The target is a bacterial SUKH-3 domain-containing protein.

Target sequence: MSIYLKNLTQRAQYLKILQSIGWYKGRKVDIQAFKQEALEKNAPFSEQIRSFLAEYSNLDTTVFIGFESNHSKPCYHYTFIITKEMSSYLYKTNDYKEIIRFADEETLCIGMMGYYYPAVCAIGRSGKLYFKHDYDDNVQVFDSILESISHELRHHQDLTCVSTTSEI

Starting minibinder sequence: MSDDKIEELKFVLFMARRLLRNFKNSMEFAKEHGYSEEDAKKIIEDFEPEFERLLKRFERVLKED

This is the structural model for those sequences.
Amino acid sequence: MSIYLKNLTQRAQYLKILQSIGWYKGRKVDIQAFKQEALEKNAPFSEQIRSFLAEYSNLDTTVFIGFESNHSKPCYHYTFIITKEMSSYLYKTNDYKEIIRFADEETLCIGMMGYYYPAVCAIGRSGKLYFKHDYDDNVQVFDSILESISHELRHHQDLTCVSTTSEI
Amino acid sequence: MSDDKIEELKFVLFMARRLLRNFKNSMEFAKEHGYSEEDAKKIIEDFEPEFERLLKRFERVLKED
């Protein structure tokens, strides 16, 4: 199912992308799996982390974003995974070790987000989001998911649609 | 082989499976939206460097102590 993005503000486009991933305003889901993971990993579970996970956890979606350029009609895919299952794969990765080294606060590993080869993502006690892409030596920090989406899509103009597929 | 190396290899395999699925779904998206053969080819060009990153990560993991 495709959602039309043309003639919307960038913020409205990003909200519709987030909605196609499975987010909705007022979303609040069970977070016990992440709470148990944080306990087992001796990781923080602050109110900022609880609030974030209640809104965004249990999402494992890839969406396909159409856009228009001068010479082509490419599509890109954006992956959004915030699940305890994905998080458990990431604790021993070099990407997460880089986040731990960079952050001045304790973090909880939460998943992966981004287009194509997504970043490993963690959330700090403060609620800040830390992103590490395999190809980038720097850790990126965002205050919100919408800020991270804006950054990931900063080089893509003229968004036309967003759609999901069920699976392959 | 160490436990950390094994977990990194599992992660690489997981990512390869997901990237392949995303490629197939991107080609299906292009078909559904009537992309020309040339526009669909750009999807291949976009995915090639991502697969190359996975291969380089696999090689790095094998070389780690």

All structures and binding changes described here are computational predictions, not experimental observations.

## Trial 1: position 18

R18→Q in the binder lowers predicted affinity relative to the starting design, which remains the current lead. R18, on helix 1, forms a salt bridge with target D60 and rests against target I81. The glutamine variant cannot be placed reliably, suggesting that a shorter, neutral side chain gives up an important charge pair.

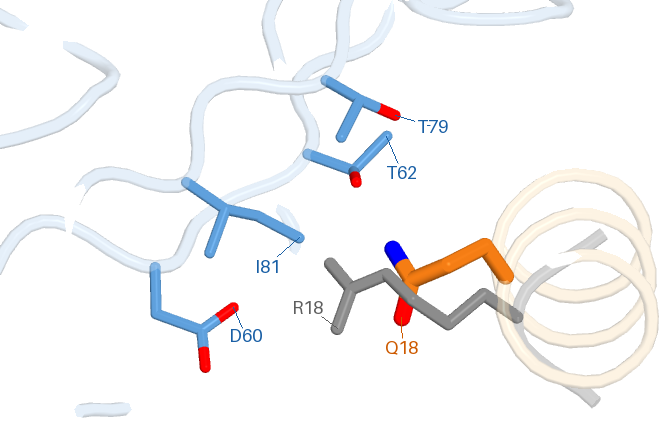
R18→Q, with the old side chain in gray, the new one in orange, and target D60, T62, T79 and I81 in blue. Dashes in these pictures mark polar contacts in a single prediction; only those that persist from model to model count as bonds in the text.

## Trial 2: positions 21, 46, 50 and 57

R21→G, D46→L, E50→K and R57→N together rank worse. In the lead, R21 has no stable contact, D46 and E50 engage target Y116, and R57 pairs with target D95 and D134. The variant's placement is uncertain; losing those helix 2 salt bridges is one plausible cause.

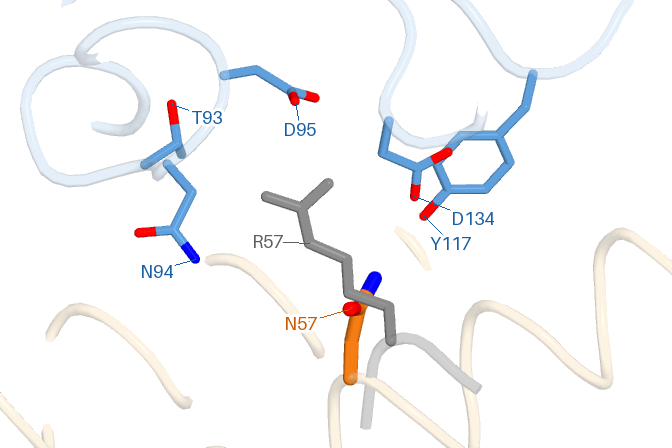
R57→N near target D95, Y117 and D134.

## Trial 3: positions 7, 10, 42 and 53

With E7→A, K10→I, K42→R and R53→L, computed binding goes up, and this variant becomes the current lead. I10 reaches target Y89, where lysine had no steady partner. A7 still meets target K92, L53 keeps target Y117 and Y135, and R42 only grazes target S72. Nonpolar side chains may suit these tyrosine rings, though no mutation can be credited alone.

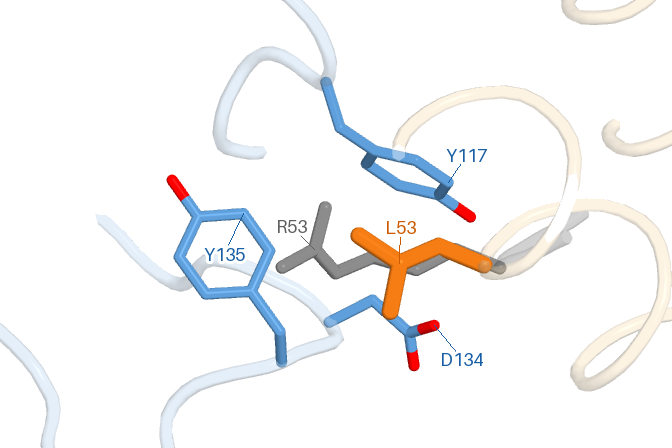
R53→L near target Y117, D134 and Y135.

## Trial 4: position 57

R57→Y ranks far worse than the current lead. Arginine forms salt bridges with target D95 and D134, whereas the tyrosine variant has no dependable binding mode. This acidic patch probably needs a positive charge that the aromatic ring cannot supply.

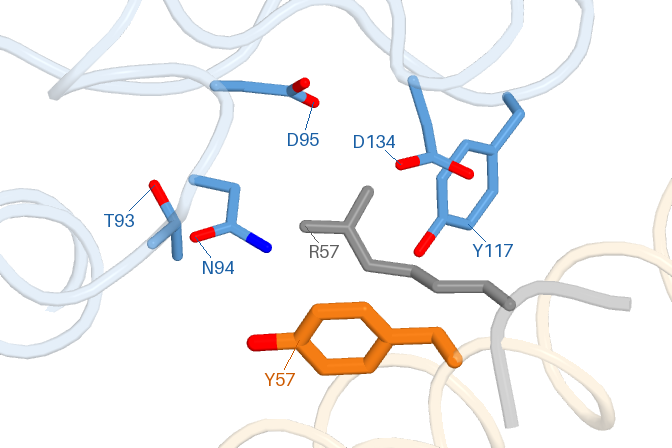
R57→Y beside target D95, Y117 and D134.

## Trial 5: positions 26, 29, 42 and 60

Predicted affinity is much lower with S26→H, F29→Y, R42→K and R60→Y. H26 gains contact around target F64, C75 and Y76, but Y29 loses phenylalanine's hold on target F64 and C75. K42 leaves target S72, and Y60 gives up the salt bridge to target D134. The losses seem to outweigh what histidine adds.

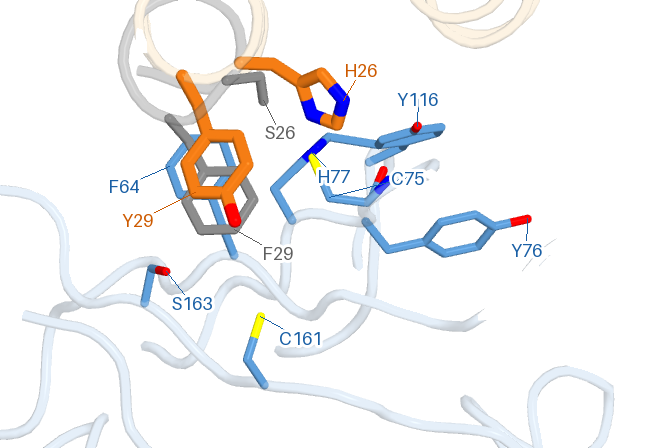
F29→Y and S26→H near target F64, C75 and Y76.

## Trial 6: positions 46, 50, 53 and 60

The helix 2 set D46→K, E50→R, L53→Y and R60→F underperforms heavily in silico. In the lead, E50 hydrogen-bonds to target H77 and R60 pairs with target D134. Reversing or removing these charges could disrupt both interactions, but the modelled complex is too uncertain to show new contacts.

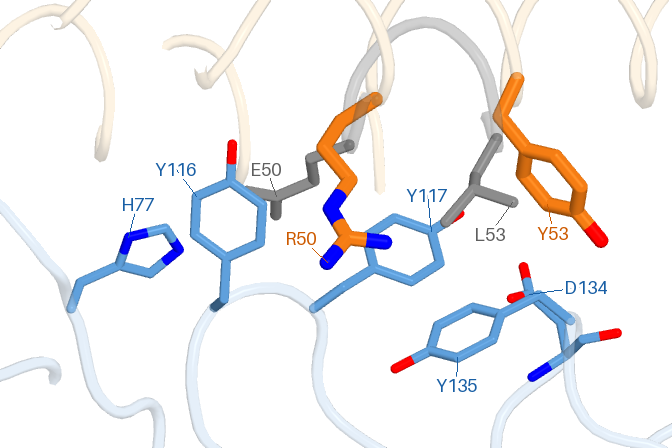
E50→R and L53→Y with target H77, Y116, Y117 and Y135.

## Trial 7: positions 14, 46 and 60

Computed binding goes down with F14→W, D46→P and R60→Q. The larger W14 adds target I81 and M112 to the existing contact with target M86, and P46 lies against target Y116. Q60, however, loses the salt bridge to target D134. That loss, or proline straining helix 2, may outweigh the extra packing.

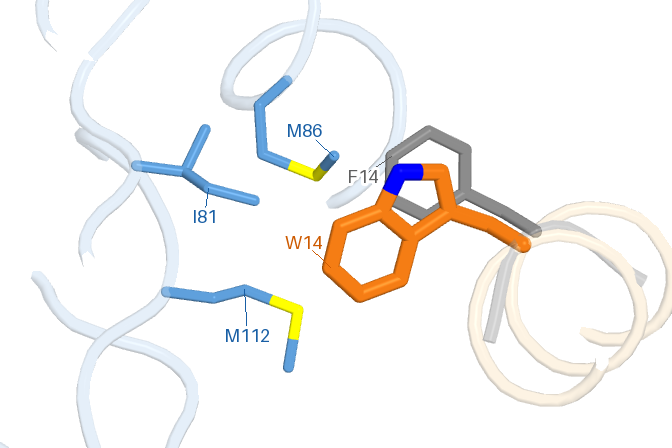
F14→W near target I81, M86 and M112.

## Trial 8: positions 35, 50 and 57

Y35→W, E50→K and R57→E rank far worse, and the variant has no reliable placement. In the lead, loop residue Y35 hydrogen-bonds to the backbone of target K73 and P74, and E50 to target H77. Both are replaced, and E57 would likely be repelled by arginine's partners, target D95 and D134.

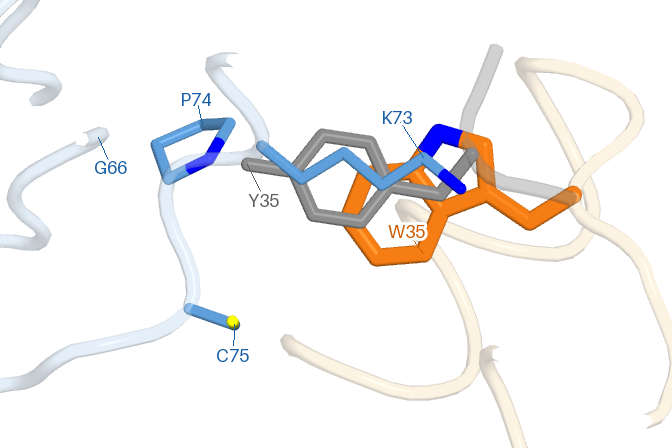
Y35→W beside target K73, P74 and C75.

## Trial 9: positions 8, 18, 26 and 29

On helix 1, E8→R, R18→Y, S26→L and F29→E sharply lower predicted affinity. The lead uses E8 to hydrogen-bond with target N94, R18 to pair with target D60, and F29 to cover target F64 and C75. Changing the chemistry at all these sites may explain why no convincing complex emerges.

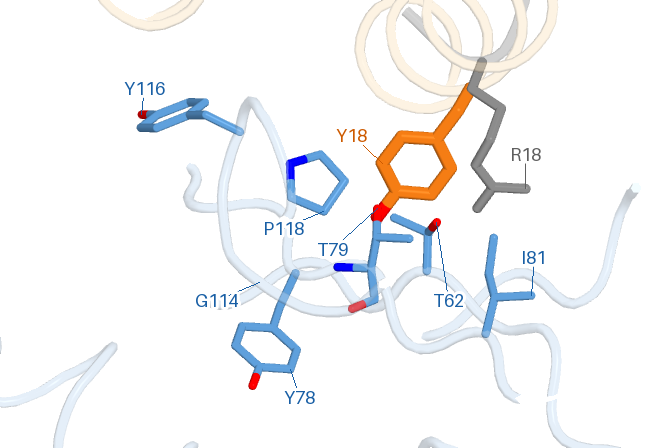
R18→Y, with the variant overlaid on the earlier design's pose, near target T62, T79 and I81.

## Trial 10: position 11

F11→V strongly outperforms in silico and is carried into the current lead. On helix 1, phenylalanine contacts target L90, T93 and M112, while valine sits against target Y89 and L90. Farther along, R21 gains a salt bridge to target E167, and F29 reaches target I65 and G66. The smaller side chain perhaps lets the whole helix settle more favorably.

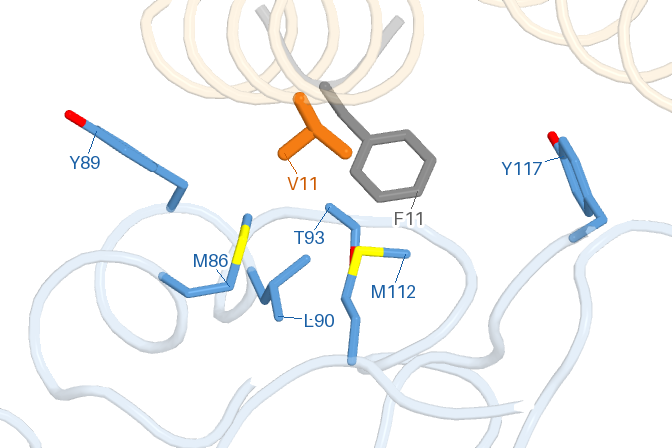
F11→V among target Y89, L90, T93 and M112.

## Trial 11: position 19

L19→Q ranks worse. This helix 1 leucine has no stable target contact, and glutamine merely brushes target Y117, while H33 loses a backbone hydrogen bond to target K73. Leucine may support the binder's own fold, which interface contacts would not reveal.

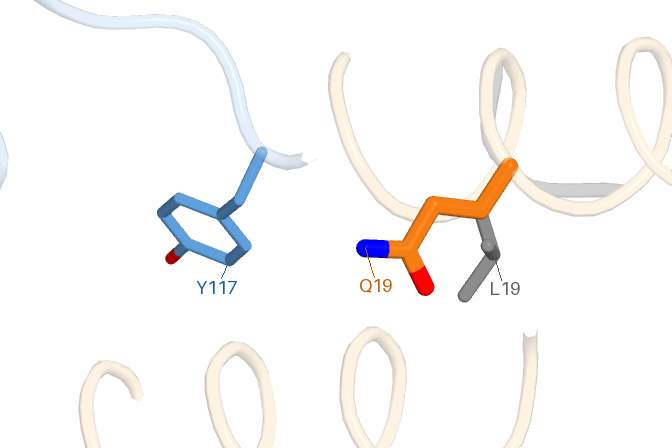
L19→Q near target Y117.

## Trial 12: positions 43, 46 and 47

I43→F, D46→N and F47→M send computed binding steeply down. F43 keeps isoleucine's contact with target C75, but N46 and M47 only skim target Y116 and H77, respectively, where their predecessors sit more firmly. A looser fit along the middle of helix 2 is a possible cause.

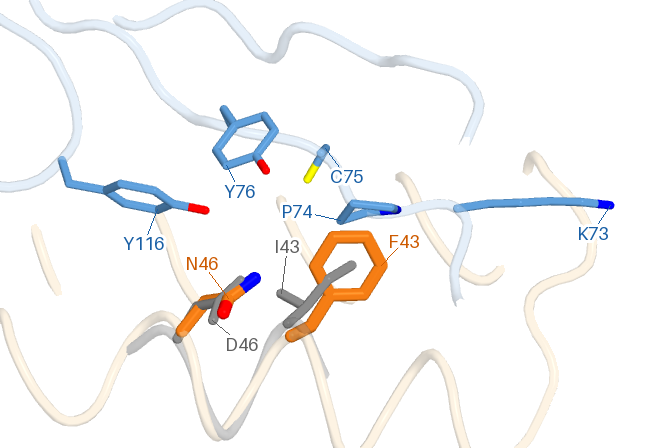
D46→N and I43→F with target P74, C75 and Y116.

## Trial 13: positions 29, 43 and 60

Predicted affinity is far lower for F29→V, I43→V and R60→N. F29 spans target F64, I65, G66, C75, C161 and S163, whereas valine reaches only target P74. V43 has less contact with target C75, and N60 loses the salt bridge to target D134. The smaller side chains appear to leave this surface poorly covered.

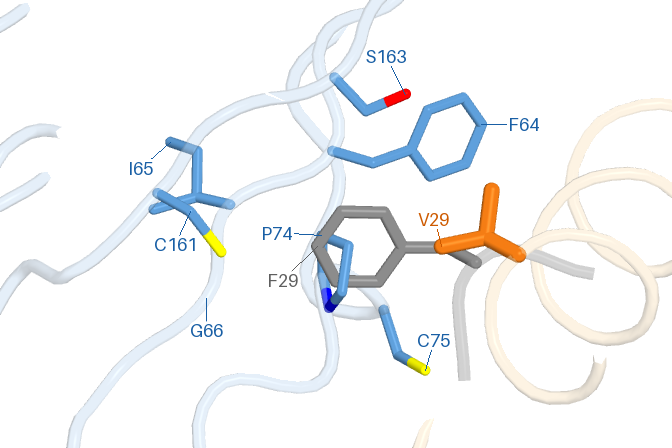
F29→V near target F64, P74, C75 and C161.

## Trial 14: position 34

G34→Y underperforms in silico. Both residues make only glancing contact with target K73, so the contacts do not explain the result. Glycine may allow a loop conformation that is harder for tyrosine to adopt.

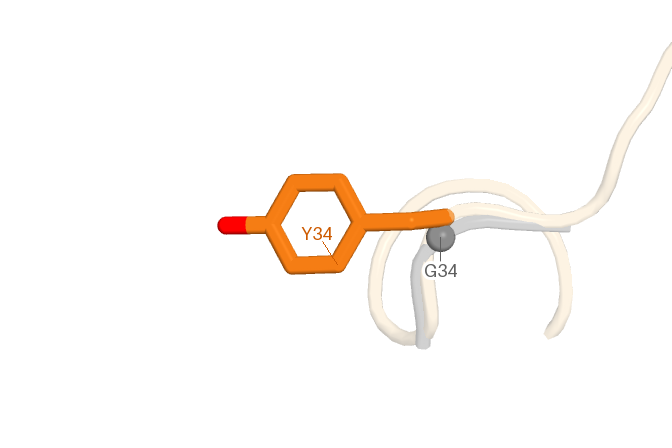
G34→Y, with no target residue near enough to draw.

## Trial 15: positions 50, 54, 57 and 60

Together, E50→K, L54→V, R57→M and R60→K rank much worse, and the binder shifts on the target. K60 preserves the salt bridge to target D134, but M57 cannot pair with target D95 or D134. K50 loses the hydrogen bond to target H77, and V54 falls short of target Y117. A charge at position 60 seems insufficient to offset these losses.

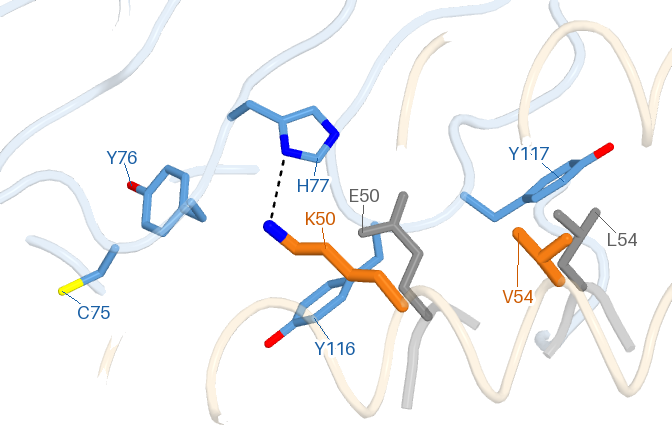
E50→K and L54→V beside target H77, Y116 and Y117.

## Trial 16: positions 15, 53 and 64

Computed binding drops sharply with M15→Q, L53→A and E64→Y. M15 nestles against target M112, Y117 and P118, while Q15 retains only a faint contact with target M112. A53 loses target Y135, and Y64 loses the hydrogen bond to target N94. A polar amide probably suits methionine's largely nonpolar site poorly, although its effect is not isolated.

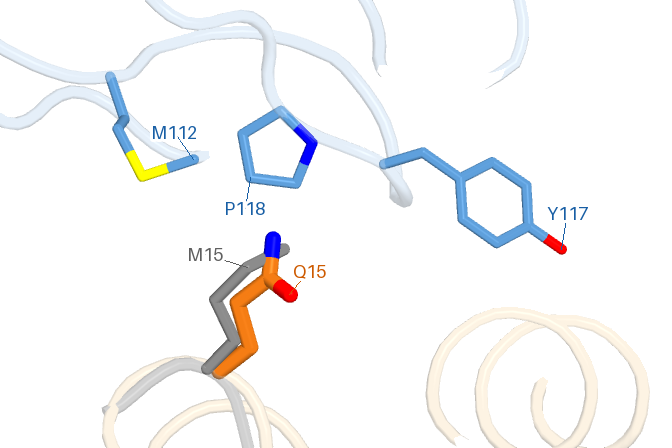
M15→Q among target M112, Y117 and P118.

## Trial 17: positions 7, 18 and 60

A7→P, R18→L and R60→M underperform by a wide margin in silico, leaving the binding mode unresolved. Nonpolar residues cannot reproduce the salt bridges from R18 to target D60 and from R60 to target D134. Proline may also distort helix 1 where alanine meets target K92.

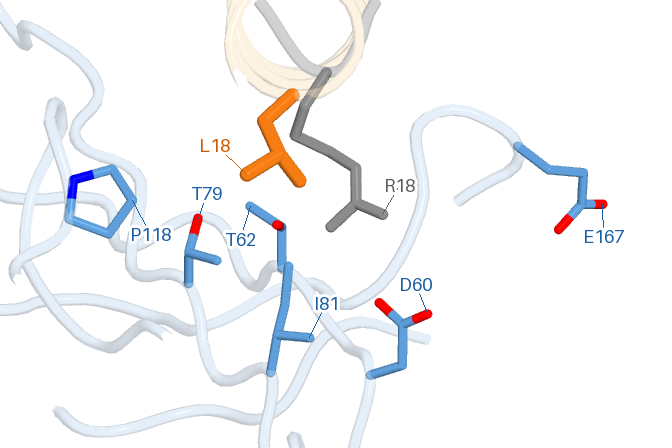
R18→L near target D60, I81 and E167.

## Trial 18: positions 25, 40 and 64

Predicted affinity is higher with N25→K, A40→K and E64→M, and all three enter the current lead. K25 contacts target F64 as asparagine does, position 40 stays off the interface, and M64 gives up a hydrogen bond to target N94. Binder D3 gains a salt bridge to target K92, but so do several lower-ranked variants, leaving the improvement without a clear explanation.

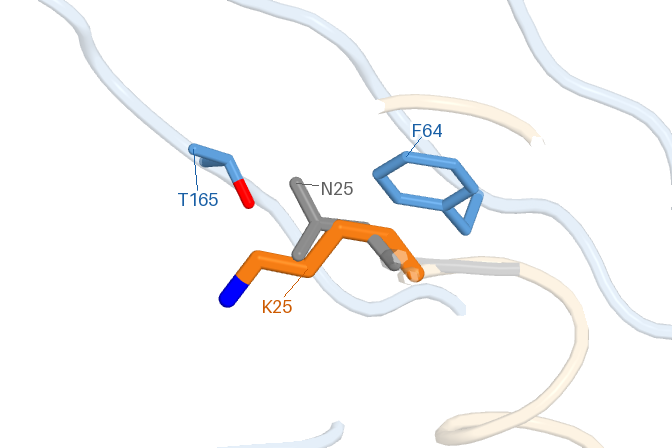
N25→K beside target F64 and T165.

## Trial 19: positions 11, 25, 35 and 49

V11→I, K25→M, Y35→D and P49→F rank worse. I11 adds contact with target Y89 and M25 with target T165, while position 49 remains unengaged. D35 loses all of tyrosine's packing and backbone hydrogen bonds around target K73, P74 and C75, which plausibly outweighs those additions.

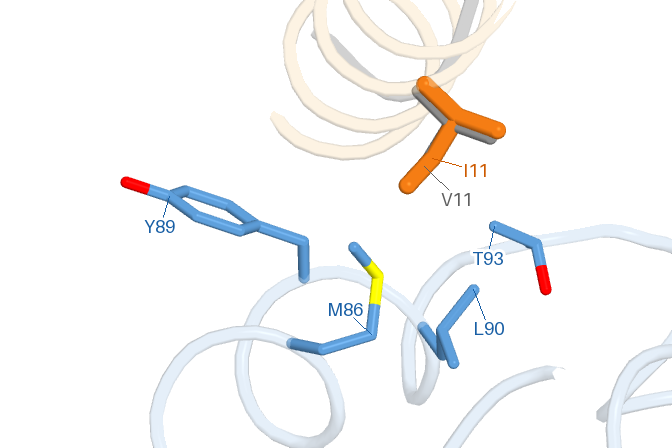
V11→I near target M86, Y89, L90 and T93.

## The resulting design

The overall best is the design from trial 18, which ranks far better than the start and has a confidently predicted interface. It carries E7→A, K10→I, F11→V, N25→K, A40→K, K42→R, R53→L and E64→M.

Final sequence: MSDDKIAELIVVLFMARRLLRNFKKSMEFAKEHGYSEEDKKRIIEDFEPEFELLLKRFERVLKMD

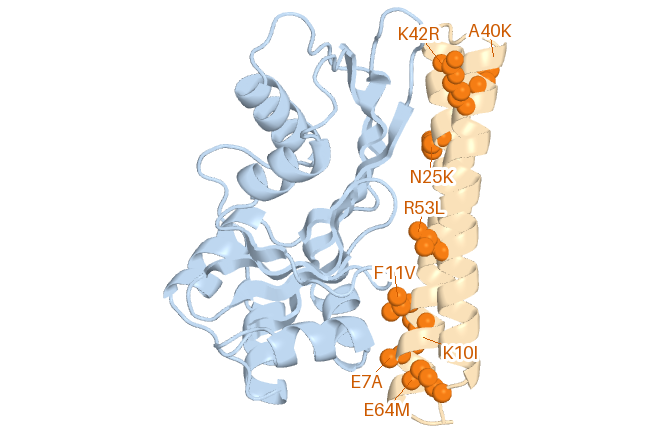
The final complex, with the target in pale blue, the binder in pale orange, and side chains changed from the start as orange spheres.

## What the predictions favor

The predictions favor arginine at binder positions 18 and 57, facing target D60 and the target D95/D134 patch. At position 11, they prefer compact valine to phenylalanine beside target L90. Single mutations support these choices, as well as keeping binder L19 and G34.

Evidence elsewhere comes from combined mutations and is less certain. It points to nonpolar I10, M15 and L53 against the target's tyrosines, a broad F29 ring over target F64 and C75, and Y35 hydrogen-bonding to the target backbone. It also supports E50 beside target H77 and a positive residue at position 60 near target D134.

For higher predicted affinity, avoid neutralizing or reversing the key arginines, putting polar residues at position 15 or 29, and shrinking F29 or Y35. Extra contact elsewhere does not compensate in these trials.